Substitutions in a nanobody directed at a GFA family protein

A tryptophan in a loop, with several arginines nearby, marks the site where this nanobody (VHH) meets its target, a GFA family protein from Pseudomonadota. All structures and binding effects described here are computed predictions, and none is measured.

Target sequence: MRYEGGCLCRTVRYVSDAAPINERICHCRLCQRAIGASFNARLLFRIEDVSIEGPVRTYNSSQSLKRGFCPECGTTLFSMRESAGVMGITAGSLDDPGLFKPADHIWTSSRQPWLCLSDGLTEYPEAP

Starting nanobody: QVQLQESGGGLVQAGGSLRLSCTTSGLTSKMNEDSWFRQAPGEEREFVGAIDWIEGYTDYADSVKGRFTISRDNAKNTFYLQMNSLKTEDTAVYYCAAEDALSWSGGKRIVYWGQGTQVTVSS

The two are predicted to dock like this:
């Protein structure tokens, strides 16, 4: 499977030919605050499996986690744990949104109260 | 006010084990990340290991991989560093650190630190 995507203005582009390690929707408050959305839907890859071109800026979201975004248009493209060698590509930045096949929801205990989950996926109140 | 208190340090022979504890107080929410650092005399503070409680990822410095493990007991508001197969090179003051994802001051993420506990590994 070939995963291609990028930011709104297309100055940052990425590609991977690898299978993601996992595909997940996180409802934690850190994700909600950091990306300004109701949840973070993302595909996890090994960092070495993703090629990124263009001017990416990063911000340290915690001691172990940084987030990458396009400084021109603001699109959040990834979260990265360098020491674990993994990065999560935001599902909304994919060229083909149908490639994202989530397996579960985590941190549903802090799910936005208006959001009803009825997709039949496994739900974890906190970490899996 | 948030306070972190280390305990469990002391003198141990090489090859031995110690378990450090970090008890947190003054928190109203679960921390998203717990970590341990150490500092030997005359050296900079060195990362030892961290665990992300959001997704459960762990990270350890290469020098301690396979020997040290971080864990948590939410009922006691305490997280731990289990140190096995200790070496004289592990001698340092060990500091715990904790981060609440929603705690910020002056545009900066707040990281809470303990005061340190001495670990001495004799040959």
């Amino acid at each position: 499977m070939r995963y291609e995507g990028g930011c709104l203005c297309r100055t940052v582009r990425y590609v991977s030919d690898a299978a993601p390690i996992n595909e997940r929707i996180c409802h934690c408050r850190l994700c909600q605050r950091a990306i300004g959305a109701s949840f973070n839907a993302r595909l996890l890859f090994r960092i070495e499996d993703v090629s990124i071109e263009g001017p990416v800026r990063t911000y340290n979201s915690s001691q172990s986690l940084k987030r990458g975004f396009c400084p021109e248009c603001g699109t959040t493209l990834f979260s990265m744990r360098e020491s674990a060698g993994v990065m999560g590509i935001t599902a909304g930045s994919l060229d083909d949104p149908g490639l994202f096949k989530p397996a579960d929801h985590i941190w549903t205990s802090s799910r936005q109260p208006w959001l009803c989950l009825s997709d039949g996926l496994t739900e974890y109140p906190e970490a899996p | 006010q948030v306070q972190l208190q280390e305990s469990g340090g002391g003198l141990v022979q090489a090859g031995g084990s110690l378990r450090l504890s970090c008890t947190t107080s003054g928190l109203t929410s679960k921390m998203n990340e717990d970590s341990w650092f150490r500092q030997a005399p005359g050296e900079e503070r060195e990362f030892v290991g961290a665990i992300d409680w959001i997704e459960g990822y762990t990270d350890y410095a290469d020098s301690v991989k396979g020997r040290f493990t971080i864990s948590r007991d939410n009922a006691k508001n305490t997280f731990y560093l289990q140190m096995n197969s200790l070496k004289t090179e592990d001698t340092a003051v060990y500091y715990c650190a904790a981060e609440d994802a929603l705690s910020w001051s002056g545009g900066k993420r707040i990281v809470y630190w303990g005061q340190g506990t001495q670990v001495t590994v004799s040959s």

Residues are numbered sequentially along each chain, not by an antibody scheme. The target site comprises that tryptophan, W107, the strand arginines R24, R42 and R81, a helix bearing R29, L30 and R33, and a polar stretch from N60 to S64. Each variant is built from, and compared with, the best design so far, called the parent sequence.

Y57F+L102Y+R109K ranks worse than the starting nanobody. In the parent sequence, binder Y57 rests against target R81, binder L102 against target R29, and binder R109 hydrogen-bonds to the backbone of target N60. The substitutions are fairly conservative, but the variant cannot be placed reliably on the target, so contacts do not explain the loss.

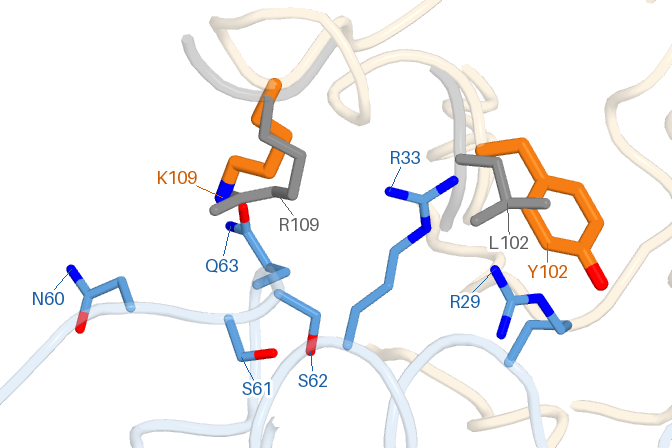
R109K and L102Y are shown near target R29, R33 and N60 to Q63, with old side chains gray, new ones orange and target residues blue. In every panel, a dashed line is a polar contact in that particular model; the text follows the consensus of the predictions, so the two can differ.

Y57Q+R109N is expected to reduce affinity. Amides replace the ring that lies on target R81 and the long side chain that reaches target N60 and S62. Lost reach or surface may contribute, although the modelled complex is too uncertain to tell.

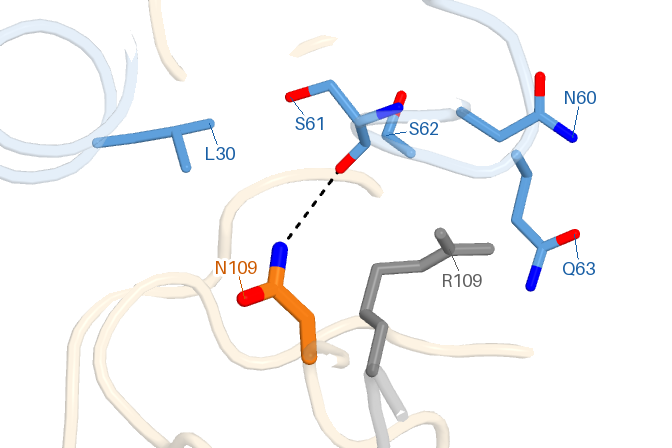
R109N is shown with target L30 and N60 to Q63.

With N32S+E55K+R109H, computed binding goes down sharply. Binder E55 forms salt bridges with target R42 and R81 in the parent sequence, so a lysine there would probably be repelled. No dependable pose emerges, and the other two substitutions may share the blame.

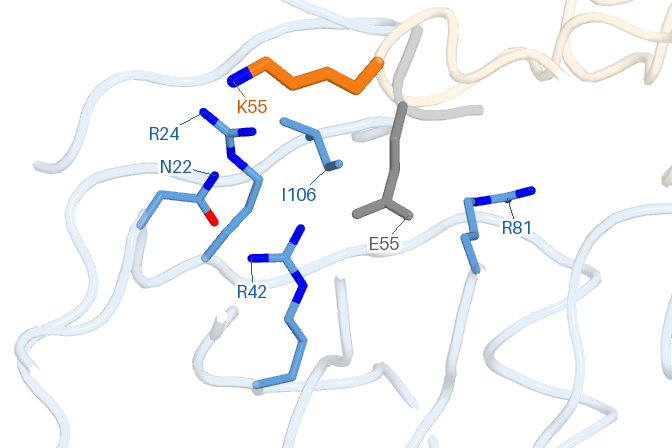
E55K is shown with target R24, R42, R81 and I106.

I54D+D59Y is inferior by the score. Binder D54 gains a salt bridge with target R81 but gives up the isoleucine's packing on target C28 and W107 and the backbone hydrogen bond to W107. The new tyrosine hydrogen-bonds to target S64 instead of S83. Elsewhere, binder M31 and W53 gain packing, while binder Y57 and R109 lose contacts. The added charge pair apparently fails to cover these losses.

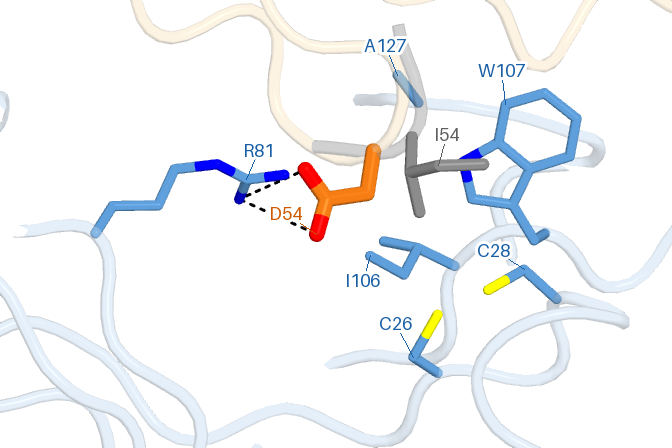
I54D is shown with target C28, R81 and W107.

Y57G+R109K leaves computed binding about unchanged and is not kept. Binder G57 no longer touches target R81, and binder K109 only grazes target S61. New contacts, including a salt bridge from binder E33 to target R81, may compensate. Neither original side chain appears indispensable, which suggests that R109K alone does not account for the first variant's loss.

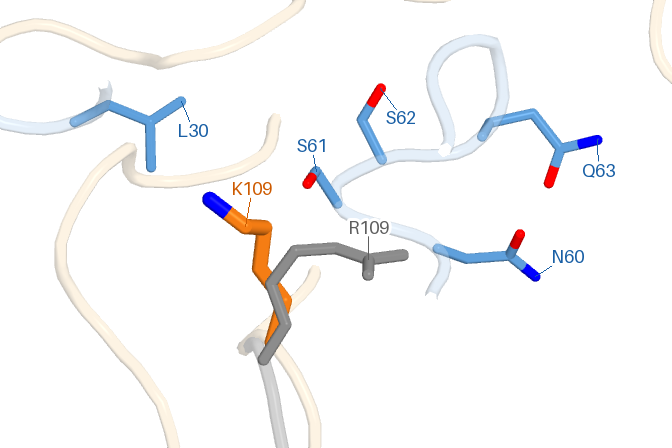
R109K is shown with target L30 and N60 to Q63.

E55K+D59T ranks far worse. It removes the binder carboxylates that pair with target R42 and R81 and hydrogen-bond to target S83, and it yields no trustworthy pose. A second large loss involving E55K strengthens the inference that these arginines disfavor a positive charge at that position.

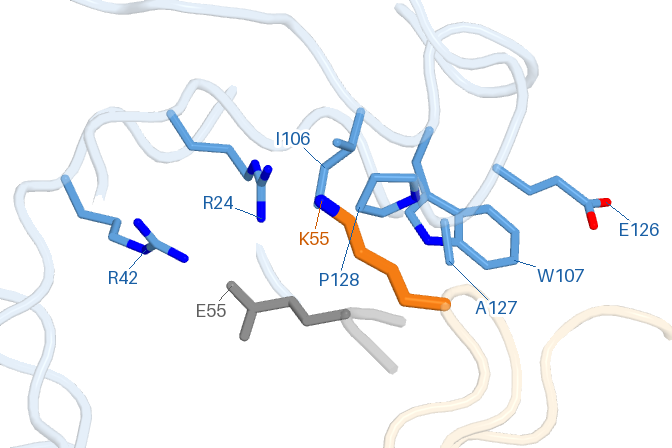
E55K, laid onto the earlier design's pose, is shown with target R24, R42, I106 and W107.

E33N+E55D+G107M is expected to reduce affinity greatly. In the parent sequence, binder E33 hydrogen-bonds along target S62 to S64, while binder G107 only skims target Y59. Shorter side chains at binder positions 33 and 55 may fall short of their partners, even though D55 keeps its charge, but there is no reliable structure to confirm this.

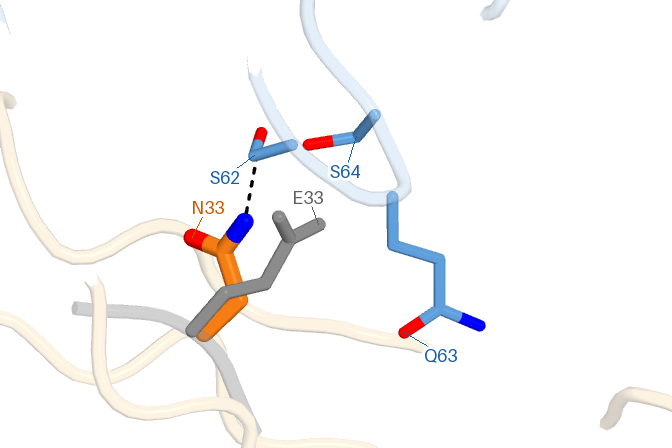
E33N is shown with target S62, Q63 and S64.

M31E+W53S is expected to enhance affinity and becomes the parent sequence. Whereas binder M31 has no stable contact, E31 lies against target C28, R29 and W107 and hydrogen-bonds to the backbone of R29 and L30. A carboxylate suits the exposed amide groups at the start of a helix, a plausible source of the gain. Binder position 53 stays marginal with either side chain, although its effect is not isolated.

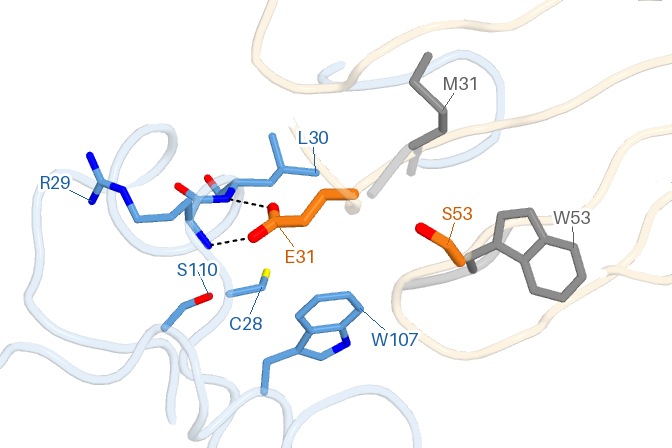
M31E and W53S are shown with target C28, R29, L30 and W107, the old binder laid onto the new pose.

T58L+A101I ranks about level with the parent sequence, which is retained. Binder I101 keeps the contact with target L30 and extends to S62, while binder L58 loses a faint touch on target S83. The extra nonpolar surface brings no evident net benefit.

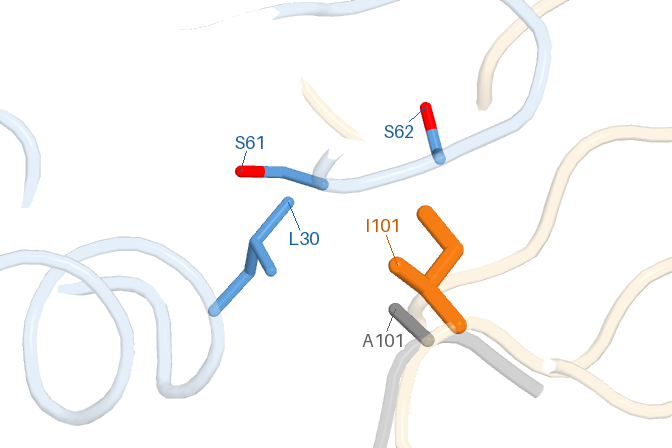
A101I is shown with target L30, S61 and S62.

For E31Y+E99D, computed binding goes down. Binder Y31 preserves the glutamate's packing and adds a hydrogen bond to target S110, but loses the one to the backbone of target L30. The shorter binder D99 loses its bond to the backbone of target Q63. Either missing backbone bond could underlie the decline.

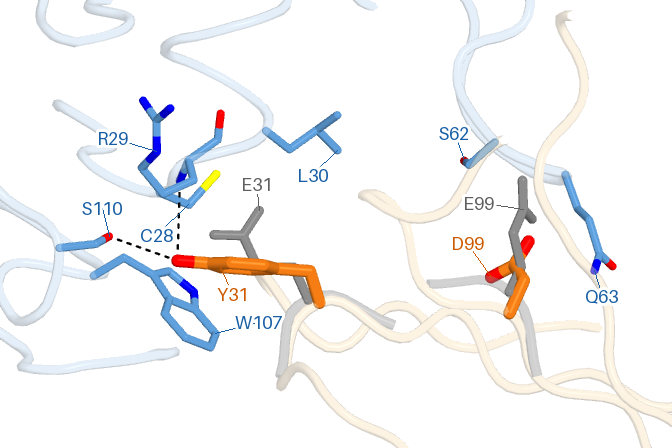
E31Y and E99D are shown with target R29, L30, Q63, W107 and S110.

I54R+A101P+L102H is superior by the score and is carried forward. Binder R54 leaves target C28, keeps the contact with L30 and the backbone bond to W107, and adds a hydrogen bond to S62. Binder P101 still rests on target L30, and binder H102 spans target R29 and L30 while hydrogen-bonding to R33. These additions seem to outweigh both the closeness of binder R54 to the like-charged target R81 and a lost salt bridge between binder E55 and target R24.

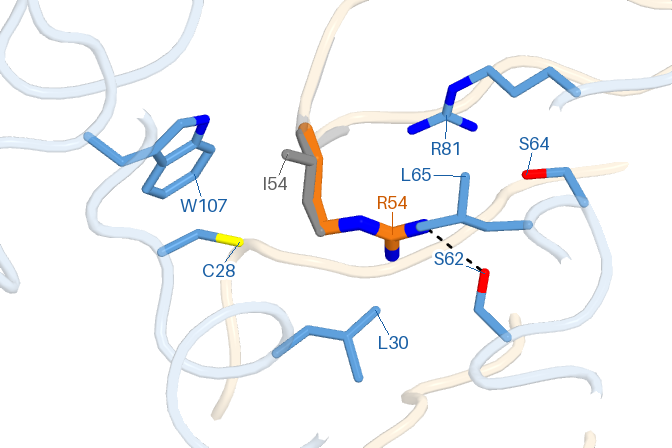
I54R is shown with target C28, L30, S62, R81 and W107.

E33Q+R54M ranks worse. Binder Q33 still hydrogen-bonds along target S62 to S64 but lacks the glutamate's charge and packing. Binder M54 settles against target C28 and W107 and cannot keep the bond to S62. Both substitutions may loosen the hold on the polar stretch.

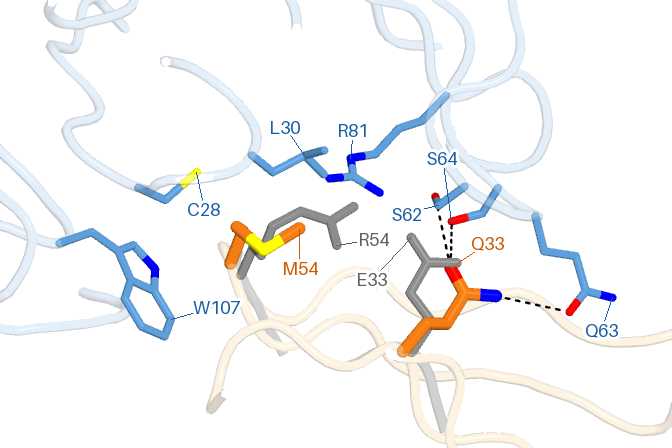
R54M and E33Q are shown with target C28, S62 to S64 and W107.

S53N+R54Y is far inferior by the score. Binder N53 gains a backbone hydrogen bond to target W107, but binder Y54, lying on target C28 and L30, makes none to S62. Binder E55 also trades its salt bridge with target R81 for one with R24, suggesting that the substitutions disturb the neighboring charge pairs.

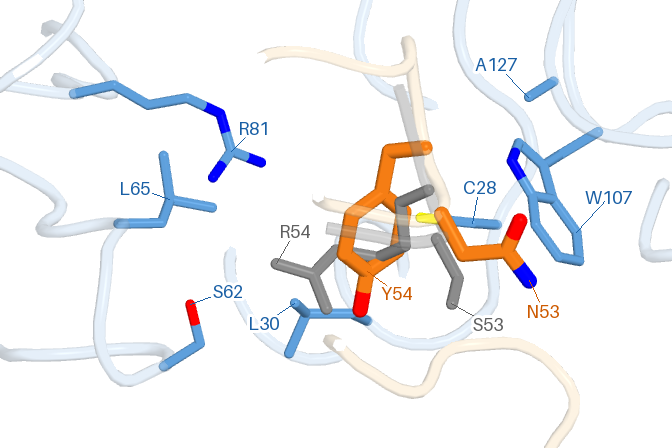
R54Y and S53N are shown with target C28, L30, S62, R81 and W107.

S53I+E99Q is expected to reduce affinity. Binder I53 only brushes target W107, and binder Q99 loses both the packing and the backbone hydrogen bond at target Q63. The bond from binder R54 to target S62 also disappears. Together with E99D, this suggests that binder position 99 needs both length and charge.

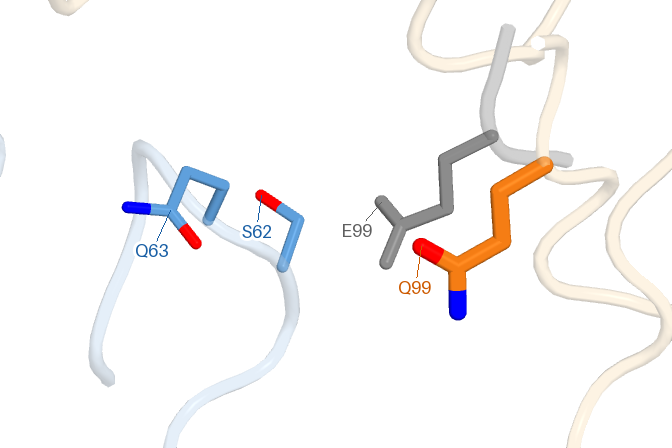
E99Q is shown with target S62 and Q63.

With R54T+R109P, computed binding goes down. Binder T54 touches target C28 and keeps the backbone bond to W107, but no longer reaches L30 or S62. Binder P109, which has no hydrogen-bond donor, loses the bond to target N60 and the contact with S62. A weaker grip on the polar stretch is again a likely cause.

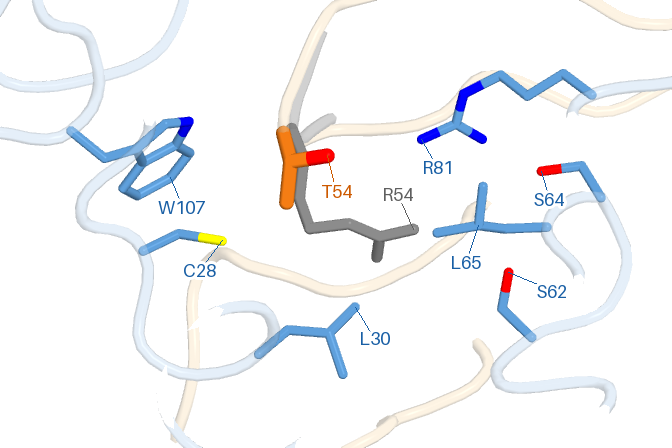
R54T is shown with target C28, L30, S62 and W107.

W104F+K108E ranks better and becomes the parent sequence. Neither original side chain holds a steady contact at this stage. Afterward, binder F104 lightly touches target Y59, binder E108 remains free, and binder R109 gains a hydrogen bond to the backbone of target S61. A more negative binder may suit this arginine-rich site, but direct contacts do not explain the gain.

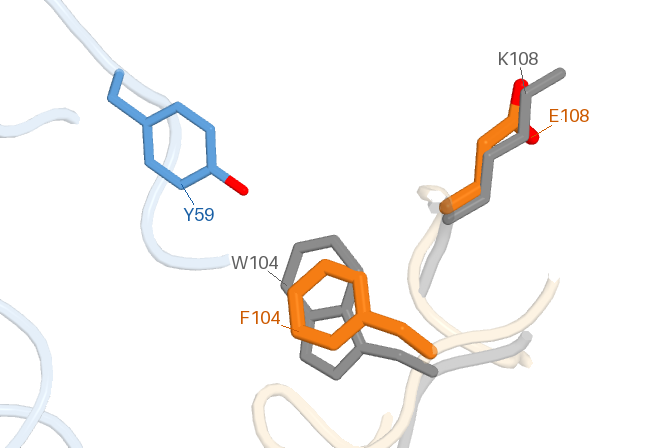
W104F and K108E are shown with target Y59.

E55L+E99D+P101V ranks far worse. Binder L55 stays against target I106 but cannot form salt bridges with R42 and R81, and binder D99 lets go of target Q63. Binder V101 keeps its contact with target L30, yet binder R54 and H102 lose their hydrogen bonds to target S62 and R33, respectively. The missing salt bridges are a probable major cause, since every variant altering binder E55 falls steeply, although none alters it alone.

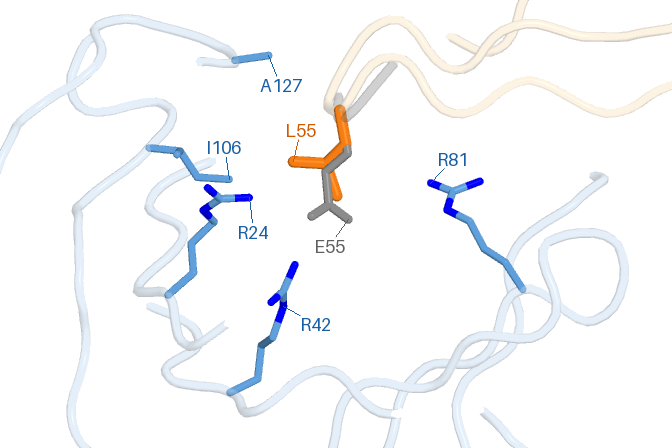
E55L is shown with target R24, R42, R81 and I106.

The best design overall carries M31E+W53S+I54R+A101P+L102H+W104F+K108E. It ranks far better than the starting nanobody, and its interface is predicted with moderate confidence.

Final nanobody: QVQLQESGGGLVQAGGSLRLSCTTSGLTSKENEDSWFRQAPGEEREFVGAIDSREGYTDYADSVKGRFTISRDNAKNTFYLQMNSLKTEDTAVYYCAAEDPHSFSGGERIVYWGQGTQVTVSS

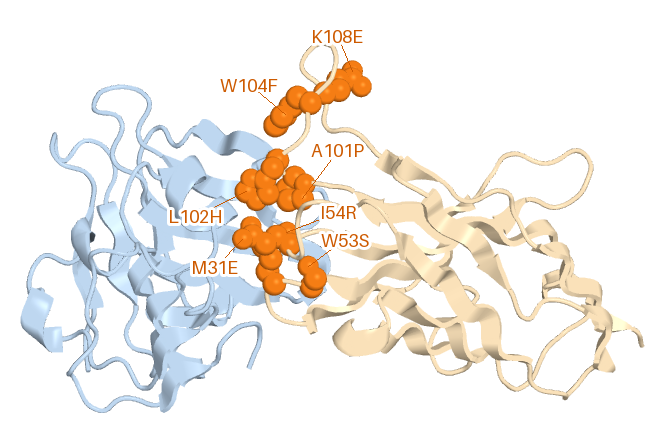
The whole final complex is shown with the target pale blue, the binder pale orange and the side chains that differ from the start as orange spheres.

For this target, the predictions favor long acidic side chains at four binder positions: E55 between target R42 and R81, E31 at the backbone of target R29 and L30, and E33 and E99 along target S62 to S64. They also favor a long hydrogen-bond donor at binder position 54 that reaches target S62, a nonpolar residue such as proline at binder position 101 against target L30, and a histidine at binder position 102 beside target R29 and R33. Binder R109 adds bonds to the target backbone, and salt bridges from binder K30 and D52 to target E126 and R81, respectively, persist untested. Binder positions 53, 57 and 58 appear more tolerant. Because substitutions always come in groups, these assignments remain inferences. The predictions most consistently disfavor reversing, removing or shortening the acidic side chain of binder E55, followed by giving up hydrogen bonds to the target's helix backbone and polar stretch.